The site on the bacterial ribonuclease P protein component mixed greasy and charged chemistry. Phenylalanine, leucine and isoleucine side chains lay among lysines, an arginine and an aspartate, and a nanobody had to accommodate both kinds of surface with the same loops.

Target sequence: MKKNGLPKNLIAKNQSNISNLFINGHRLISQSFDLLYLPDQPKLTVLFAASKHFKTHVKKNEAKRLLRELFRKNKTSIPRNLSIALIAKKQIKKQKFTRLENEFTEMVFSAFR

Starting nanobody sequence: QVQLQESGGGTVQPGGSLKLSCSAAPEIADSINIMGWFRQAPGQEREFVAGIVLSIGLTYYADSVKGRFTISRDNAMNAVYLQMNSVKAEDTAVYYCAAKPSRLLSPKAEAYDYWGQGTQVTVSS

All structures and interface effects described here were computed, not measured. Residues are numbered sequentially along each chain, not by an antibody scheme.

At the start, the binder's CDR1 made backbone hydrogen bonds with the target loop at K52 and H53. CDR2 lay against that loop and the target helix carrying F22, while CDR3 reached from the helix to the strands bearing R27, D34, L36 and I87.

The first mutant combined I32->V in CDR1, S55->A in CDR2 and R103->Y in CDR3, and predicted affinity increased greatly over the starting design. Binder R103 had formed a salt bridge with target D34 but sat near the like charge of target R27. Tyrosine instead packed against both, kept the contact with target I87 and added L36. Binder A55 touched target S51 but no longer K52, which position 32 only grazed with either side chain. In the framework, N75 replaced M77 against target K52, and binder L104 gained target H26. Relief of charge repulsion was a plausible contributor, though no edit was isolated. All three were carried forward in the current lead.

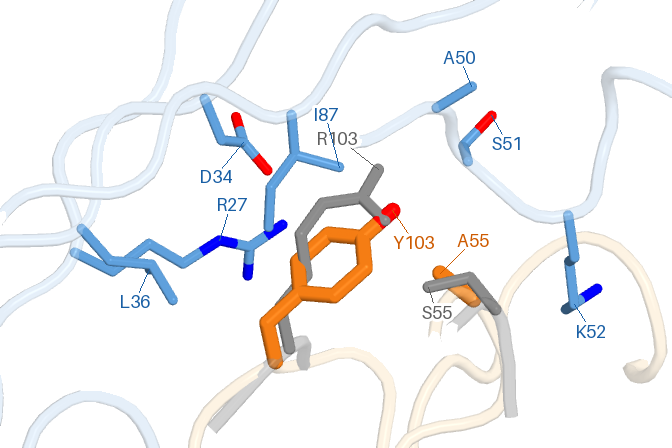
Binder edits R103->Y and S55->A near target R27, D34, L36, S51, K52 and I87, with old side chains gray, new ones orange and target residues blue. Only one of the repeated predictions is pictured each time, with dashes for its possible hydrogen bonds; the description keeps to bonds found in a majority of the models.

With L54->M in CDR2 plus Y103->W and L105->P in CDR3, the modelled interface deteriorated severely. In the current lead, L54 touched target K52, Y103 lay across the target strands, and L105 shared a backbone hydrogen bond with target F22. The mutant could not be placed reliably, so its contacts were unknown. Proline lacks an amide hydrogen and restricts the backbone, which may have disturbed CDR3, but the other edits could also have contributed.

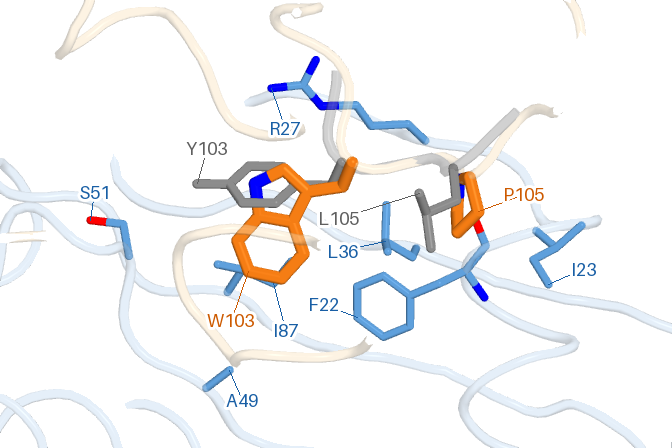
Y103->W and L105->P, with the mutant overlaid on the earlier design's pose near target F22, I23, R27, L36 and I87.

Y103->W alone was expected to give a weaker binder than the current lead. Tryptophan hydrogen-bonded to target D34, kept L36 and I87 and reached S51, but left R27. Binder L104 also lost target H26. The larger ring apparently sat differently, at a cost that the new hydrogen bond did not repay.

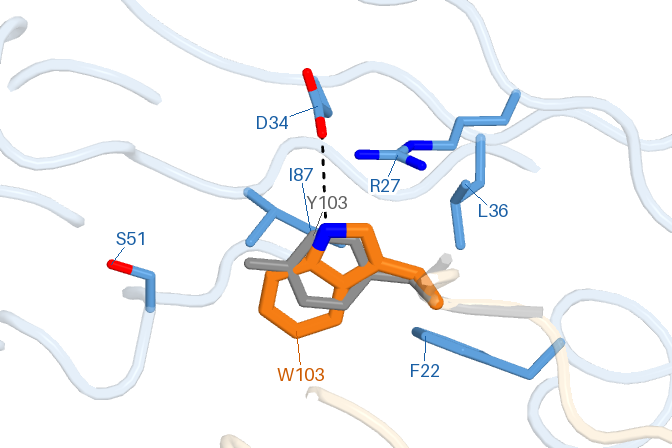
Y103->W among target F22, R27, D34, L36, S51 and I87.

At the next CDR3 position, L104->S sent computed binding sharply down. Leucine had nestled against target F22, G25, H26 and L36, whereas serine only brushed F22 and I23. Binder Y103 picked up target F22, but the small polar replacement probably left too much nonpolar surface uncovered between helix and strands.

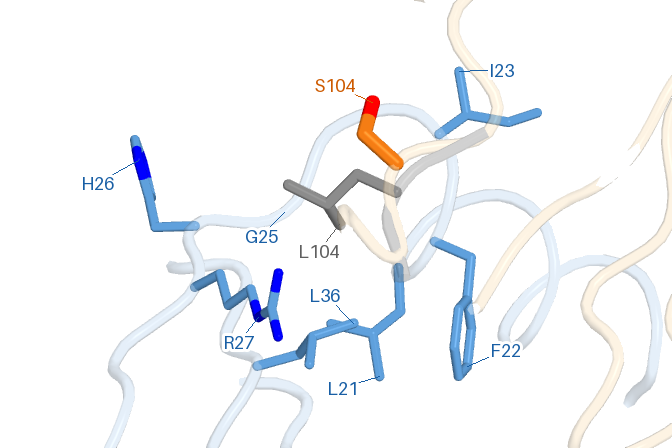
L104->S beside target F22, I23, G25, H26 and L36.

S102->D, also in CDR3, increased predicted affinity. Serine had scarcely reached target R27, while aspartate formed a salt bridge with it. No other contact changed, so pairing a carboxylate with the positive arginine was the likely source of the gain. This mutant became the current lead.

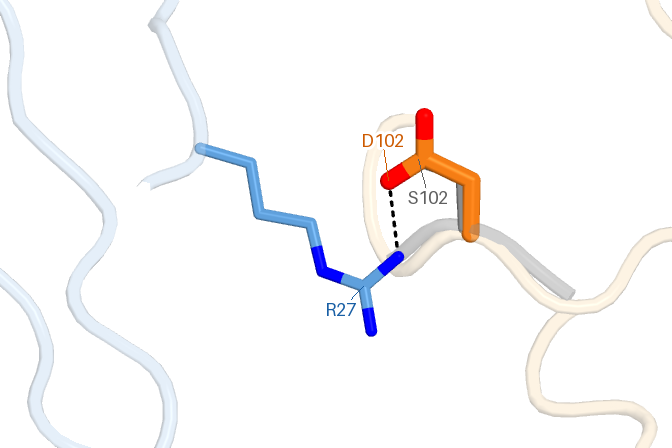
S102->D and target R27.

The CDR2 edit Y60->H left computed binding about the same. Both rings rested against target I23, suggesting that the smaller histidine could supply similar packing. The current lead kept Y60.

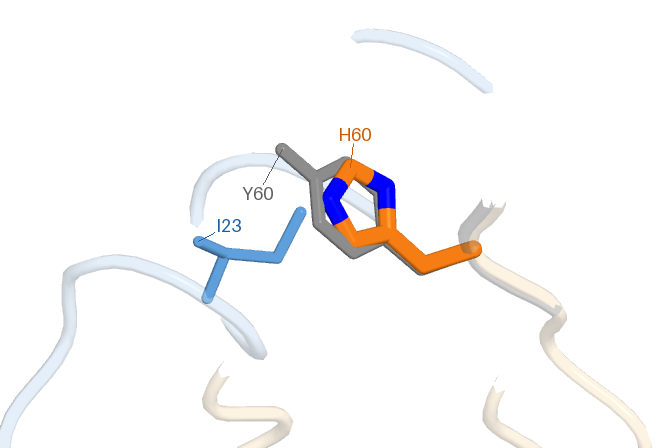
Y60->H next to target I23.

A mutant with D102->T was much less likely to bind, by the model. Threonine still touched target R27 but could not form the salt bridge, and binder Y103 lost its own contact with that arginine. A neutral polar side chain seemed a poor substitute for the charge.

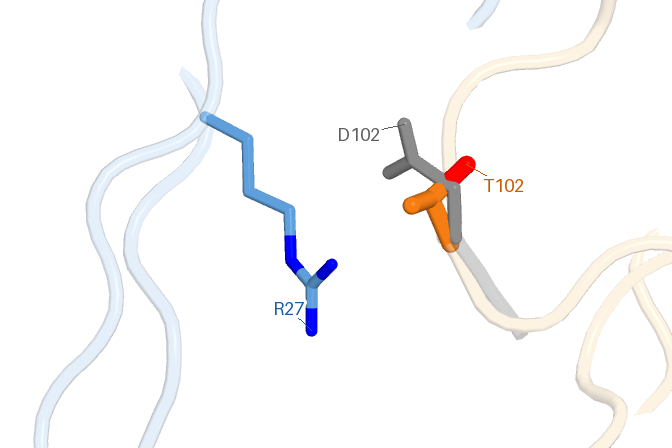
D102->T alongside target R27.

After L54->F in CDR2, predicted affinity was essentially unchanged. Phenylalanine lay against target K52 as leucine had. Binder I56 gained target L47 and framework N78 hydrogen-bonded to target K52, while binder A55 and L58 lost target S51 and I18, respectively. These shifts may have cancelled out, and L54 stayed.

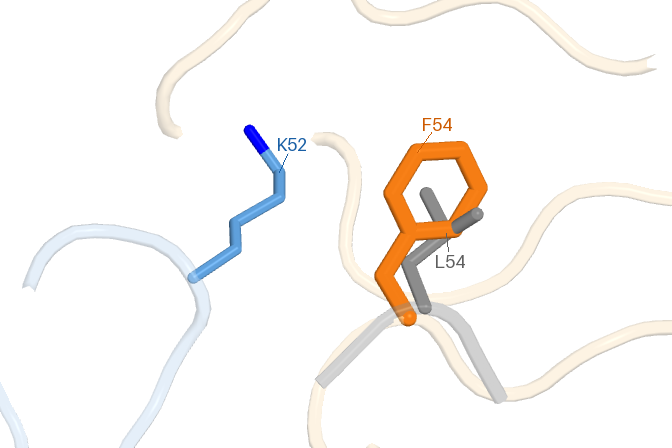
L54->F beside target K52.

L58->W, further along CDR2, made the modelled interface deteriorate. Leucine had covered I18, S19 and F22 on the target helix. Tryptophan kept I18 and reached target Q15 but gave up S19 and F22, which suggested that it was too bulky to occupy the same place.

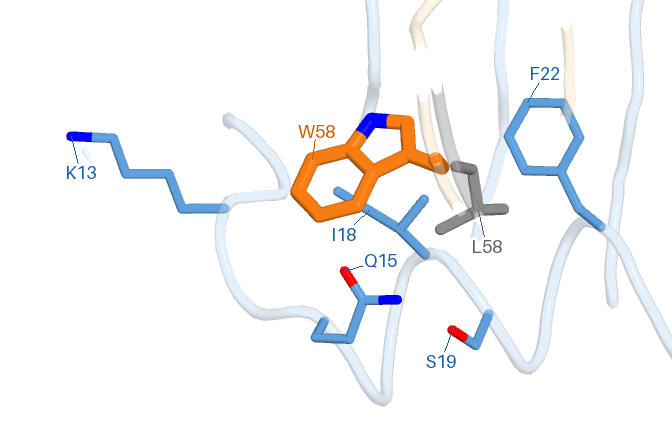
L58->W with target K13, Q15, I18, S19 and F22.

With V32->H in CDR1, computed binding went down. Neither side chain did more than graze target K52. The visible difference was in CDR3, where binder D102 still touched target R27 but no longer formed a salt bridge. That loss could account for the decline, though the contacts did not show how the edit caused it.

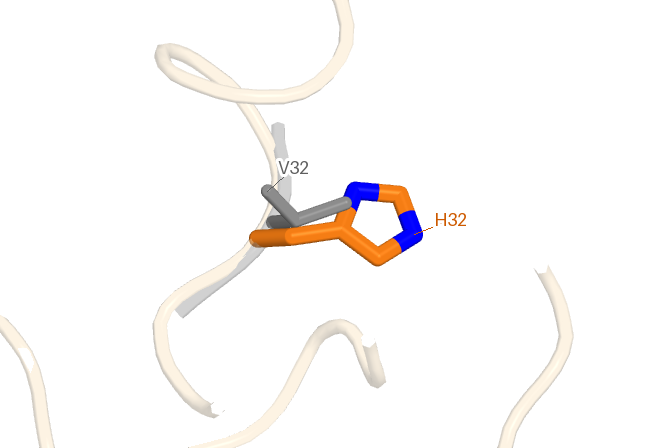
V32->H, with no target residue close enough to be drawn.

The D102->Y mutant was expected to be a far weaker binder. Tyrosine leaned on target R27 in place of the salt bridge. Binder Y103 also lost target R27 and L36, and binder L104 lost target H26. As with threonine, the missing charge probably mattered, and the large ring may also have displaced its neighbours.

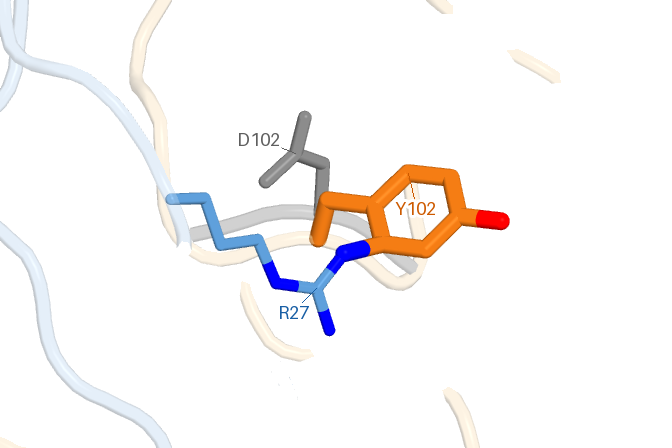
D102->Y near target R27.

L58->V made no appreciable difference to predicted affinity. Valine lost target I18 but held S19 and F22, the reverse of what tryptophan had done. Together, the two mutants implied that S19 and F22 were the more valuable partners for this position. The current lead retained leucine.

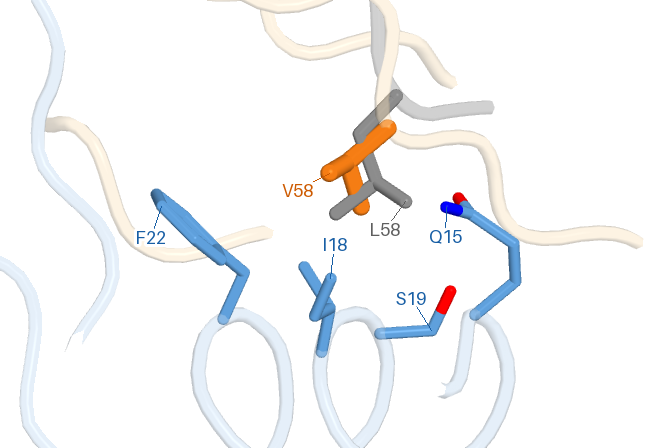
L58->V with target Q15, I18, S19 and F22.

When L105->H was introduced in CDR3, the modelled interface improved. Histidine preserved the backbone hydrogen bond with target F22 and packed against I23, a contact leucine had made at the start but lacked in the current lead. New hydrogen bonds involving backbone atoms linked binder Y60 to target S19, binder N75 to target K55, and binder P101 to target R27, although binder L104 lost target H26 and L36. The benefit may therefore have come partly from a resettling of the whole nanobody. H105 joined the current lead.

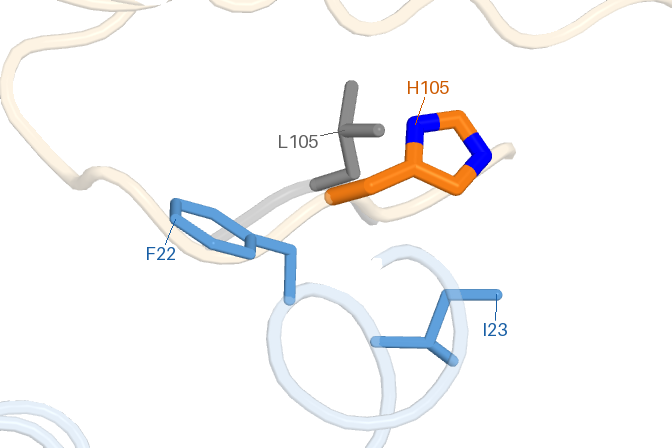
L105->H beside target F22 and I23.

A55->V in CDR2 decreased predicted affinity. The side chain traded target S51 for I87. Binder Y103 gained a hydrogen bond to target D34, but binder D30 lost both its hydrogen bond and its packing with target H53, and binder N75 lost its bond to target K55. The branched side chain may have pushed the binder away from that target loop.

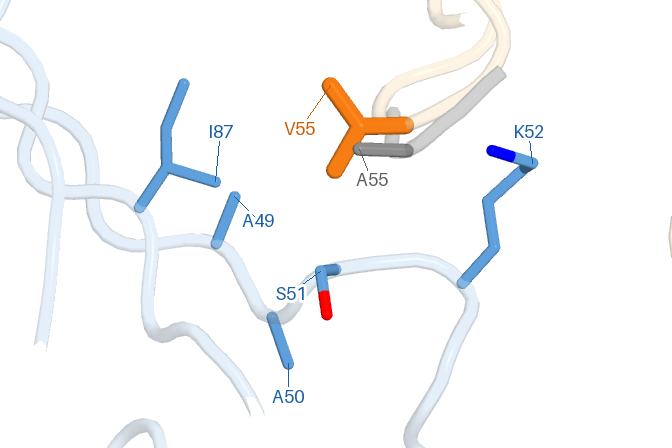
A55->V among target A49, A50, S51, K52 and I87.

L104->G made the nanobody far less likely to bind, by the model. Leucine had pressed against target F22 and G25, and glycine kept only a faint contact with F22. Binder D30 gained a salt bridge with target K90 but lost its backbone bond with target H53, and the bond between binder P101 and target R27 disappeared. Lost nonpolar packing was the simplest explanation, perhaps compounded by a more flexible loop.

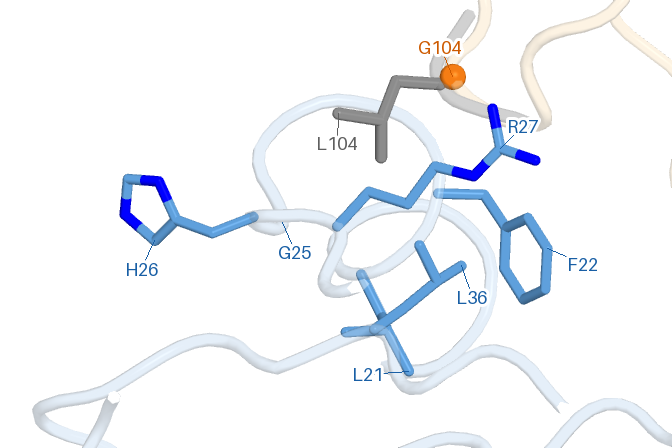
L104->G near target L21, F22, G25, H26, R27 and L36.

For Y103->S, computed binding fell steeply. In the current lead, tyrosine spanned target F22, R27, D34, L36 and I87, of which serine kept only F22. Binder L104 regained target L36, but target R27 lost its salt bridge with binder D102 and its hydrogen bond with binder P101. The ring appeared both to cover the strands and to keep its neighbours in position.

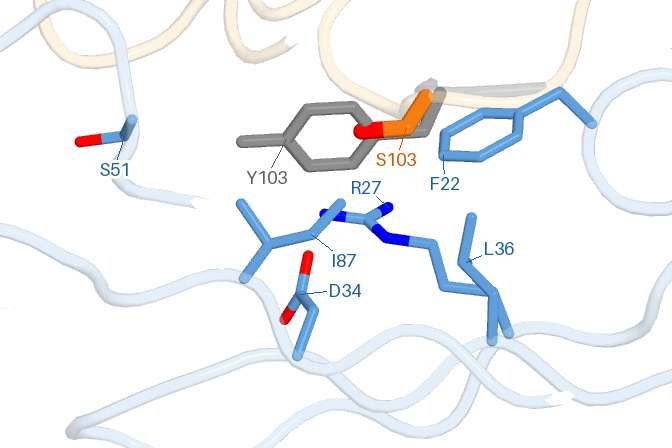
Y103->S among target F22, R27, D34, L36, S51 and I87.

L104->S was repeated, now with D102 and H105 present, and predicted affinity again decreased greatly. Serine hydrogen-bonded to the backbone of target I23 but gave up leucine's packing against target F22 and G25. Binder Y103 gained a hydrogen bond to target D34, while binder P101 lost its bond to target R27. The added polar contacts apparently could not replace a buried hydrophobic side chain.

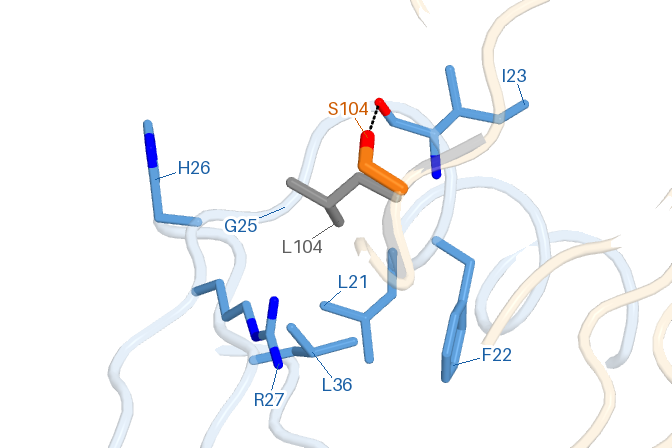
L104->S with target F22, I23, G25, H26, R27 and L36.

The best design overall was the lead produced by L105->H, which also carried I32->V, S55->A, S102->D and R103->Y. Its interface was modelled with confidence, and it was expected to be a much stronger binder than the starting nanobody.

Final sequence: QVQLQESGGGTVQPGGSLKLSCSAAPEIADSVNIMGWFRQAPGQEREFVAGIVLAIGLTYYADSVKGRFTISRDNAMNAVYLQMNSVKAEDTAVYYCAAKPDYLHSPKAEAYDYWGQGTQVTVSS

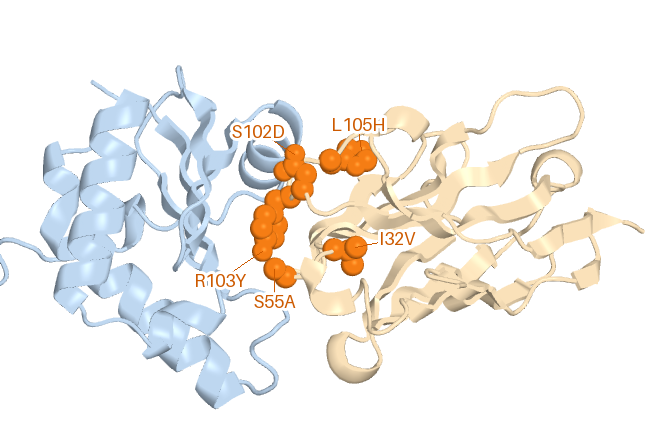
The whole final complex, with the target pale blue, the binder pale orange and side chains that differ from the start shown as orange spheres.

Against this target, the predictions favored an interface carried by binder positions 102 to 105. Position 102 did best with a negative charge facing target R27. Position 103 suited tyrosine, which spanned the target strands, better than the larger tryptophan or the much smaller serine. Position 104 called for leucine's hydrophobic bulk against target F22 and G25, and position 105 favored histidine beside target I23, with the backbone bond to target F22 intact.

CDR2 supplied more tolerant packing in the models. Leucine or valine served at 58 against target S19 and F22, tyrosine or histidine at 60, and leucine or phenylalanine at 54, while position 55 did better with alanine than with valine. The predictions disfavored neutral residues at 102, small ones at 103 or 104, tryptophan at 58 and histidine at 32. Proline at 105 remained suspect but was never tried alone. A new hydrogen bond or salt bridge did not rescue predicted affinity when the packing at 103 or 104 was disrupted.